# A nanobody against a Dadabacteria nucleotidyltransferase domain

A phenylalanine projects from a loop of the target, a nucleotidyltransferase domain-containing protein from a Dadabacteria bacterium, and the starting nanobody gathers several side chains around it. Nobody has measured binding here: every structure and outcome is a computed prediction.

Target sequence: METVEAIDISSEQRGVLLALLKKHLPNTRVWVYGSRARFAAKKSSDLDMVVFAGSGQRRQVGDLREALEQSDLPFRVDLFVWDDMPERFREKIEGDHVTLVSPDH

Starting nanobody: QVQLQESGGGLVQAGGSLRLSCAASGTFSSIEKMGWYRQAPGKEREFVAAIGSSGITNYADSVKGRFTISRDNAKNTVYLQMNSLKPEDTAVYYCAVVAYSSSGGYFLLYWGQGTQVTVSS

The predicted pose of the binder on its target:
């Protein structure tokens, strides 16, 4: 059976994302959900991303959001902060995500 | 490498039940998600159910209320209890696992070989 990356993006696109995440939100957990998380229940062309940034990182999140908008990525990145999300959405995402960045790895 | 061993498929009459199992083995550091896809002849592979490491579940609308997914983290095994089976549930059911590959540095999606489920009218 064919093994594939669990996030539906190219290796070049992954490199761009990881570089921006390292620059703006180092050592920060990031999950991808929605249709680009393979083994997902719904379809979308955007990359849906949640970051586990703390309250003291609001400027860095804003800088990251702007950098993603200005990047060469061919899709929109919908970026949210975990603590800002309503509980109903958090429950759905916990069951339907793929880890992009883990500080433990 | 992650290896997936599926079992529990077979032939059953409409209204009946089957329980699928899938055990993950091999070299991996963590399993993030386990679940099932299915593919009927001439159709694309479709999502059935998934369960995350925290136990949160998701189901396709066509199986909600009839199928129940569960996992045993100690055994790295996922189960699919299929009740009130219909002929439209006839398909090859594939186990799928998202697990961290330390050699690759990312989470990978692994597939089983599939097990046939046939529901006769």
């Amino acid at each position: 059976m064919e093994t594939v990356e669990a996030i539906d993006i190219s290796s070049e696109q992954r490199g761009v994302l990881l570089a921006l995440l390292k620059k703006h939100l180092p050592n920060t957990r990031v999950w991808v959900y929605g249709s680009r998380a393979r083994f997902a229940a719904k379809k979308s062309s955007d990359l849906d991303m949640v970051v586990f940034a703390g309250s003291g990182q609001r400027r860095q999140v804003g800088d990251l959001r702007e950098a993603l908008e200005q990047s060469d990525l061919p899709f929109r990145v919908d970026l949210f902060v975990w603590d800002d999300m309503p509980e109903r959405f958090r429950e759905k995402i916990e069951g339907d995500h793929v880890t992009l960045v883990s500080p433990d790895h | 490498q992650v290896q997936l061993q599926e079992s529990g498929g077979g032939l059953v009459q409409a209204g009946g039940s089957l329980r699928l199992s899938c055990a993950a083995s091999g070299t991996f550091s963590s399993i993030e998600k386990m679940g099932w896809y299915r593919q009927a002849p001439g159709k694309e592979r479709e999502f059935v159910a998934a369960i995350g490491s925290s136990g949160i579940t998701n189901y396709a609308d066509s199986v909600k209320g009839r199928f129940t997914i569960s996992r045993d983290n100690a055994k790295n095994t996922v189960y699919l209890q299929m009740n009130s089976l219909k002929p439209e549930d006839t398909a090859v059911y594939y186990c799928a696992v998202v697990a961290y590959s330390s050699s690759g540095g990312y989470f990978l999606l692994y597939w089983g070989q599939g097990t046939q489920v046939t529901v006769s009218s």

Numbering is sequential along each chain, with no antibody scheme applied. All changes are in the binder, and each trial is built on and compared with the reference, the best design so far.

## Trial 1: G35F

G35, in CDR1, only grazes that phenylalanine, target F39. The predicted verdict on G35F is reduced binding. The variant cannot be placed reliably, perhaps because neighboring side chains leave no room for another ring.

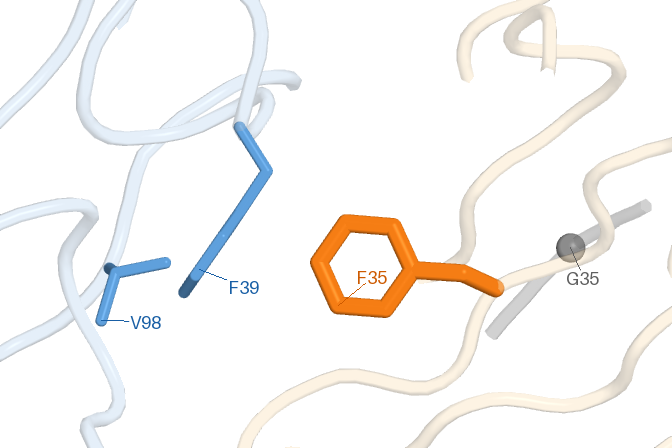
G35F near target F39 and V98, with the old side chain gray, the new one orange and target residues blue. Dashes in these pictures mark polar contacts in a single prediction; the text follows the consensus of the predictions, so the two can differ.

## Trial 2: E32I

E32, in CDR1, hydrogen-bonds to target H97 and T99, including the T99 backbone, and lies against target V98. E32I leaves the binder's predicted hold looser. No dependable complex emerges, probably because isoleucine's side chain cannot make those bonds.

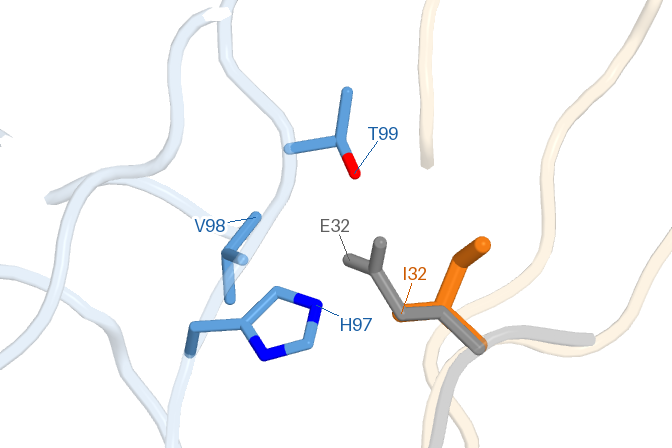
E32I, overlaid on the reference pose, with target H97, V98 and T99.

## Trial 3: S54E

S54, in CDR2, has no lasting target contact. Introduce S54E and you get a predicted decline in binding. The pose becomes uncertain; no lost contact explains this, though nearby target E94 might repel the added carboxylate.

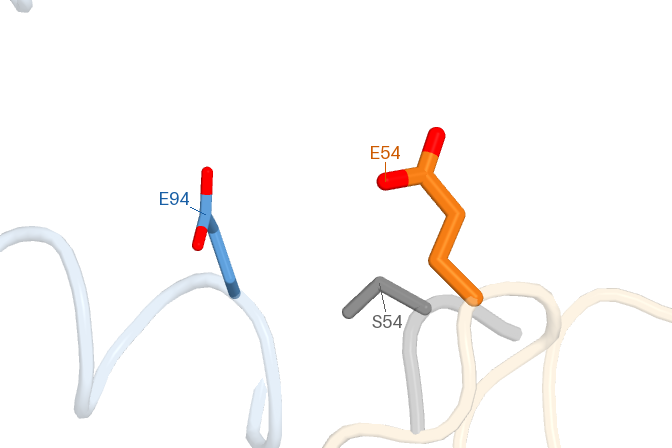
S54E near target E94.

## Trial 4: E32D + S53R

E32 bonds to target H97 and T99, while S53 in CDR2 makes no regular contact. With E32D + S53R, the predicted change in binding is a decrease. The model finds no convincing arrangement. Aspartate may be too short for glutamate's bonds, but the arginine could also be responsible.

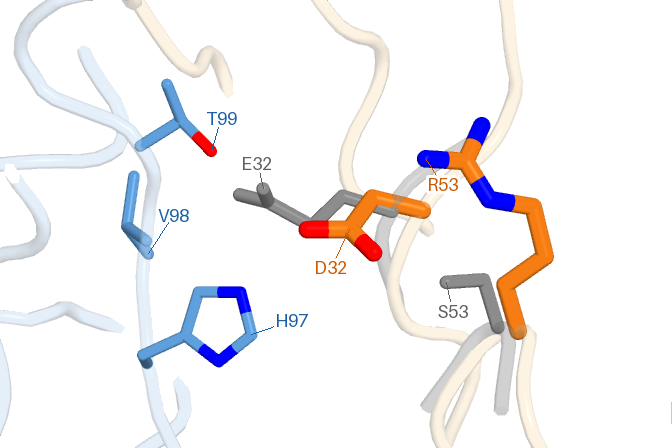
E32D + S53R, overlaid on the reference pose, with target H97, V98 and T99.

## Trial 5: I56Y + L109A

I56, in CDR2, rests against target E94 and G95. L109, in CDR3, pairs its backbone with target V4 and touches V4, A6 and F39. The variant's predicted engagement intensifies, and it becomes the reference.

Y56 lies against target E91 and E94, while A109 keeps the backbone bond and the A6 and F39 contacts. Binder F47 and A50 now reach target D96, and binder W111 reaches F39. The ring may cover the helix better, or alanine may allow closer seating; this trial cannot separate them.

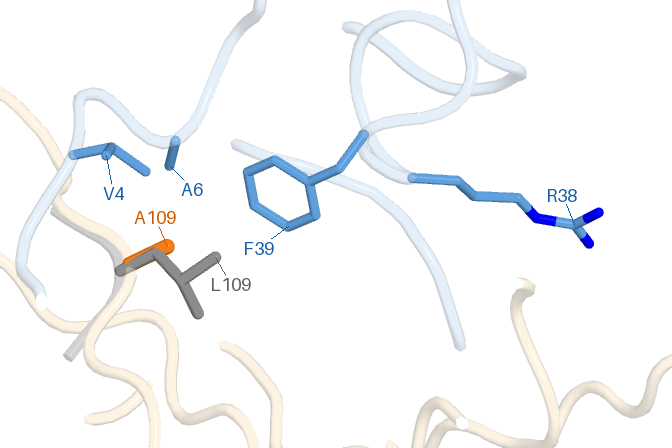
L109A with target V4, A6, R38 and F39.

## Trial 6: A50N

A50, in CDR2, sits against target D96. With A50N, the modelled association seems to hold about level, so the reference stays.

N50 hydrogen-bonds to D96, and binder Y37 to the target R38 backbone. Binder Y56 trades target E94 for K92 and G95, while binder F47 loses D96 and binder V98 loses target A6. Gains and losses may simply cancel.

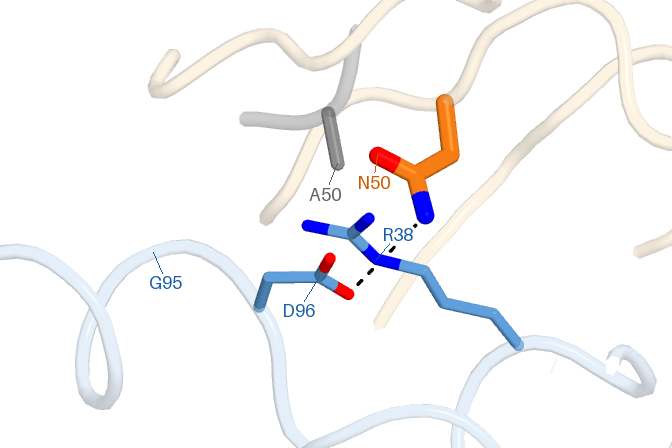
A50N with target R38, G95 and D96.

## Trial 7: G52I + Y100R

G52, in CDR2, skims target E94 and G95, and Y100, in CDR3, leans on target H105. The predicted verdict on G52I + Y100R is greatly reduced binding. No reliable pose remains. Isoleucine may crowd the helix, or arginine may replace the ring poorly.

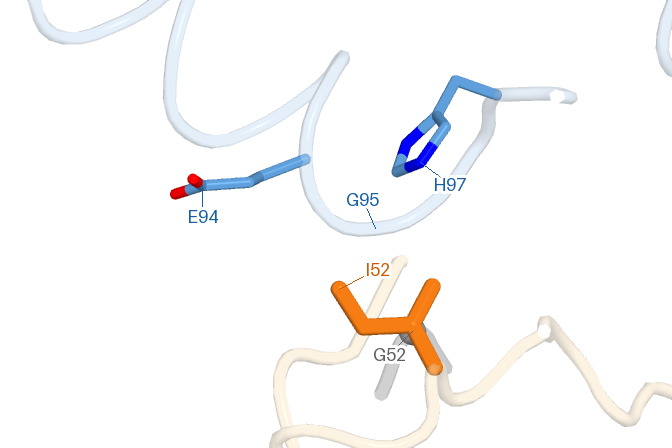
G52I with target E94, G95 and H97.

## Trial 8: Y100I + A109L

Y100 touches target H105, while A109 bonds to the target V4 backbone and meets A6 and F39. Y100I + A109L leaves the predicted hold much looser, with no trustworthy placement. The starting design accommodated L109, which casts suspicion on losing the Y100 ring, although neither change is tested alone.

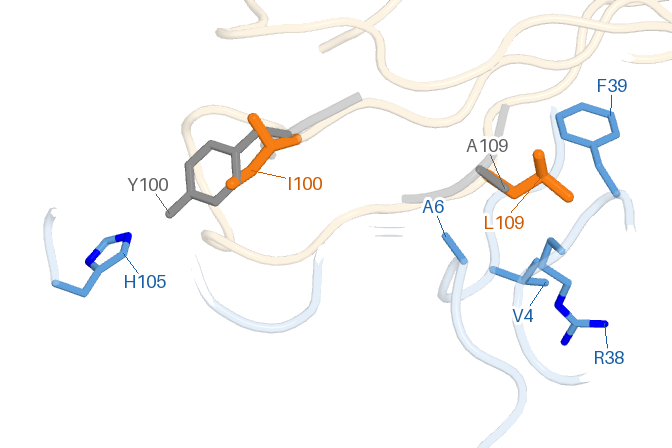
Y100I + A109L with target V4, A6, R38, F39 and H105.

## Trial 9: F107Y

F107, in CDR3, pairs its backbone with target A6 and rests on T99. Introduce F107Y and the model gives an improvement in binding, making this the reference. Y107 keeps both contacts and adds target V98. Its hydroxyl shows no new hydrogen bond, so a better fit of the ring is a plausible reason.

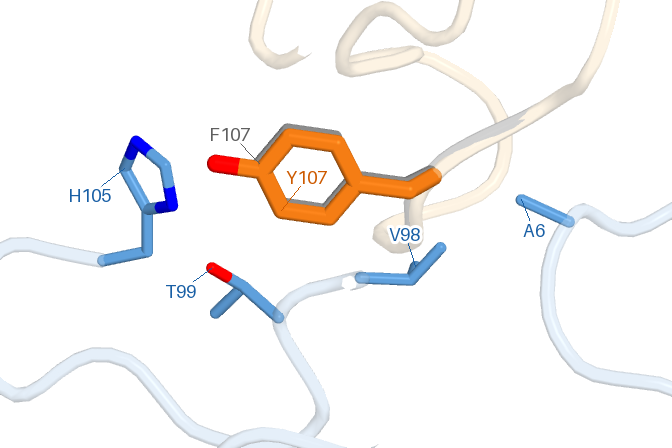
F107Y with target A6, V98, T99 and H105.

## Trial 10: Y56V + Y110E

Y56 covers target E91 and E94, and Y110, in CDR3, lies on target T3. For Y56V + Y110E, the computed change in binding is a large decrease. The binder has no well-defined position. Two aromatic contacts are removed together, and the new glutamate may also clash electrostatically with the target's acidic N-terminal strand.

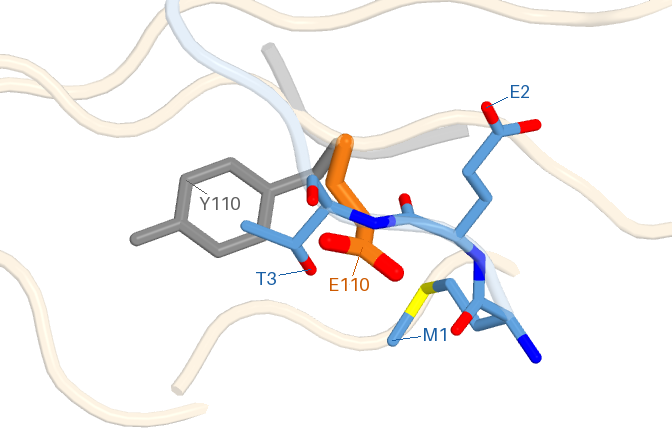
Y110E, overlaid on the reference pose, with target M1, E2 and T3.

## Trial 11: Y106R

Y106, in CDR3, lies against target E5 and R14. The Y106R variant's predicted engagement strengthens, and it becomes the reference.

R106 touches both residues and forms a salt bridge with E5. That pairing probably outweighs the like charge of R14 and several losses: binder K33 against target H97, binder N58 against target D96, and the backbone bond from binder Y107 to target A6.

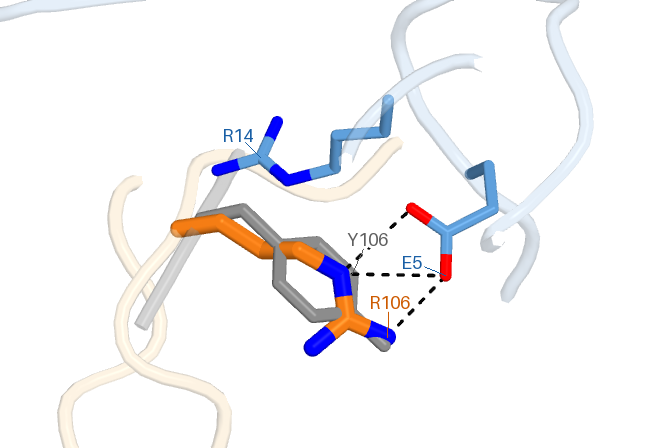
Y106R with target E5 and R14.

## Trial 12: A50N + G104V

A50 touches target D96, while G104 in CDR3 has no persistent partner. With A50N + G104V, the modelled association seems to improve, and both changes are carried forward.

N50 again bonds to D96, and binder Y37 to the target R38 backbone; R106 loses its packing against target E5 but keeps the salt bridge. V104 stays off the target. A50N was neutral earlier, so valine may help by restricting the loop, or asparagine may suit this newer background.

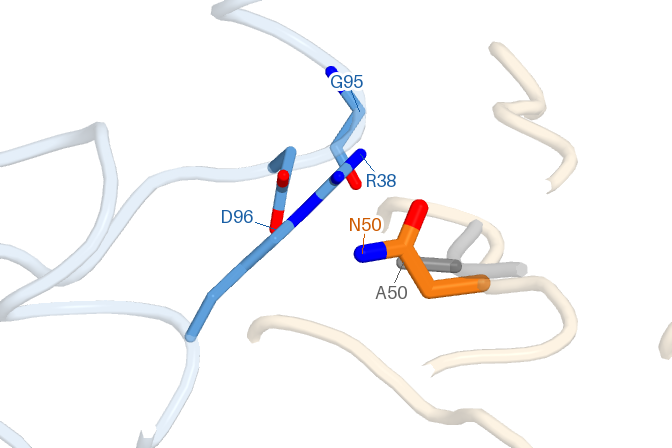
A50N with target R38, G95 and D96.

## Trial 13: K33Y

K33, in CDR1, forms a salt bridge with target D96 and bonds to the target A37 backbone. The predicted verdict on K33Y is sharply reduced binding.

Y33 keeps the A37 bond but loses D96. Binder Y37 lets go of target R38, and Y100 of target H105, although R106 regains its packing against target E5. The missing positive charge is the likely cause.

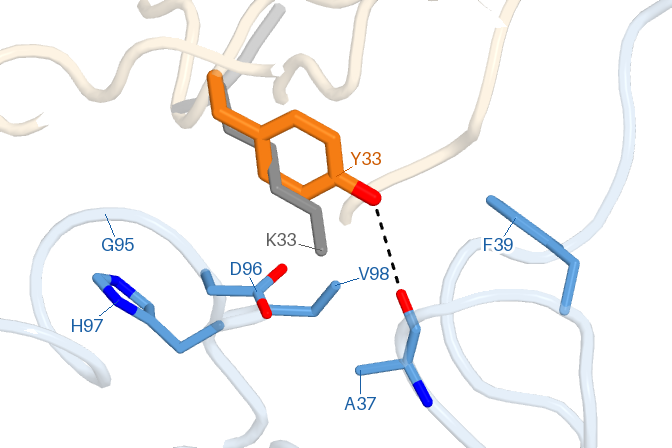
K33Y with target A37, F39, G95, D96, H97 and V98.

## Trial 14: K33I

The same lysine links target D96 and A37 in the reference. K33I leaves the predicted hold far looser. I33 touches only target H97, while binder Y100 loses target H105 and A109 loses target A6. Two different uncharged replacements now point to the salt bridge as an anchor.

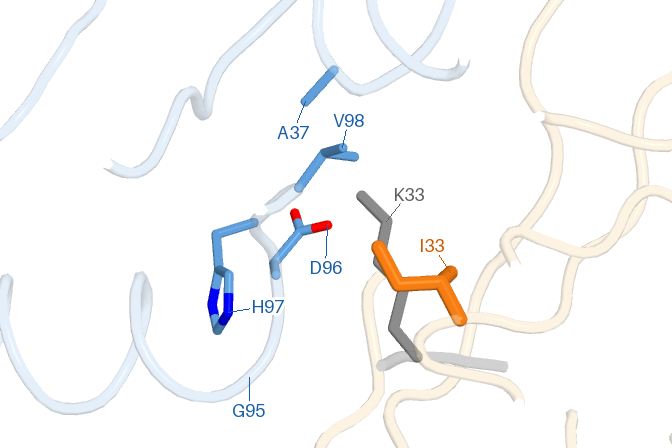
K33I with target A37, G95, D96, H97 and V98.

## Trial 15: E32D + Y107F

E32 bonds to target H97 and T99, and Y107 rests on T99. Introduce E32D + Y107F and you get a steep predicted decline in binding.

F107 keeps T99, but D32 merely brushes H97. Binder F47, V98 and A109 each lose a contact, while binder L4 picks up target M1. Aspartate's shorter reach probably matters, though Y107F also undoes an earlier gain.

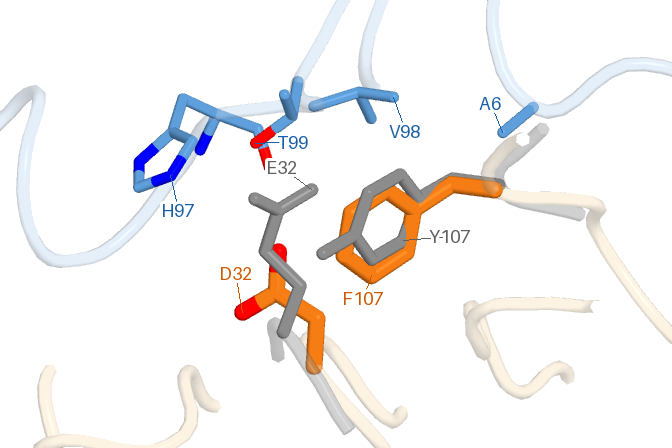
E32D + Y107F with target A6, H97, V98 and T99.

## Trial 16: I51W + Y107L

I51, in CDR2, just reaches target G95, and Y107 lies on target T99. With I51W + Y107L, the expected change in binding is a decrease.

L107 still meets T99, while W51 finds no stable partner. Binder N58 gains a bond to the target G95 backbone, but E32 loses target H97 and Y56 loses target E91. Tryptophan may distort CDR2, or leucine may fit less well than a ring.

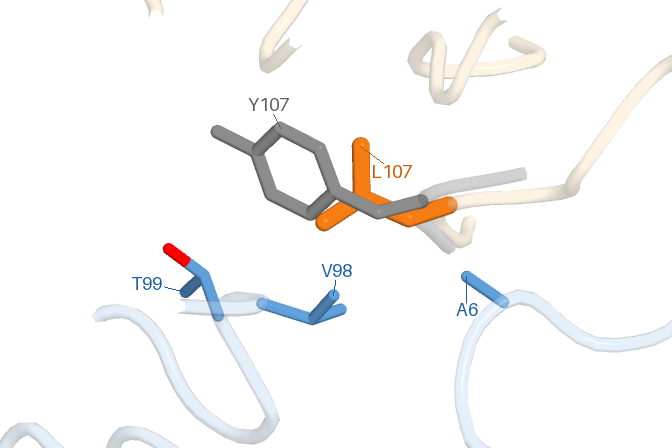
Y107L with target A6, V98 and T99.

## Trial 17: N50E + Y107E

N50 hydrogen-bonds to target D96, and Y107 contacts target T99. The variant's predicted engagement fades dramatically, leaving no credible pose. E50 would face a like charge at D96, and E107 would replace ring packing with a carboxylate; either could be responsible.

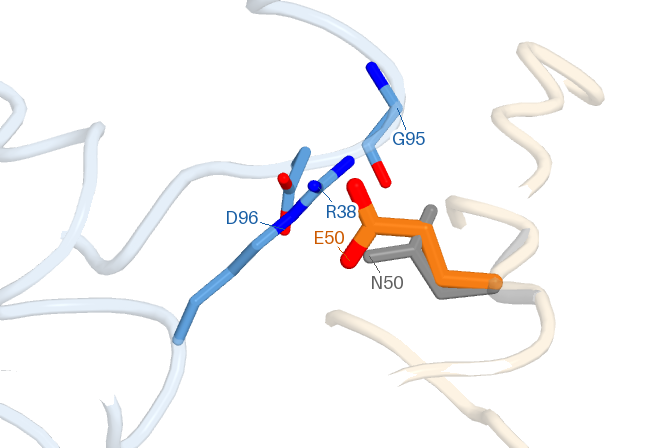
N50E, overlaid on the reference pose, with target R38, G95 and D96.

## What the target wants

The best design comes from trial 12 and carries A50N + I56Y + G104V + Y106R + F107Y + L109A. Its interface is modelled confidently, and it is predicted to bind far better than the start.

Final nanobody: QVQLQESGGGLVQAGGSLRLSCAASGTFSSIEKMGWYRQAPGKEREFVANIGSSGYTNYADSVKGRFTISRDNAKNTVYLQMNSLKPEDTAVYYCAVVAYSSSVGRYLAYWGQGTQVTVSS

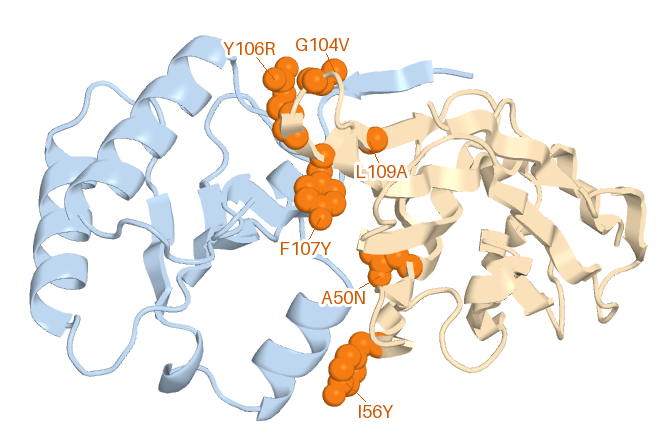
The final complex, with the target pale blue, the binder pale orange and side chains that differ from the start as orange spheres.

The predictions favor long, complementary polar side chains in CDR1: E32 to reach target H97 and T99, and K33 to pair with target D96. Binder position 50 also faces D96 and accepts alanine or asparagine. In CDR3, they favor arginine at 106 for target E5 and tyrosine at 107 against target T99.

Binder Y37, A109 and W111 surround target F39, with the latter two also pairing backbones with the target's N-terminal strand. Tyrosines at binder positions 56, 100 and 110 appear worth keeping, though they were changed only in combinations.

The predictions argue against shortening E32, stripping the charge from 32 or 33, or putting a bulky ring at 35. They also disfavor added acids near target E94 and, less certainly, D96.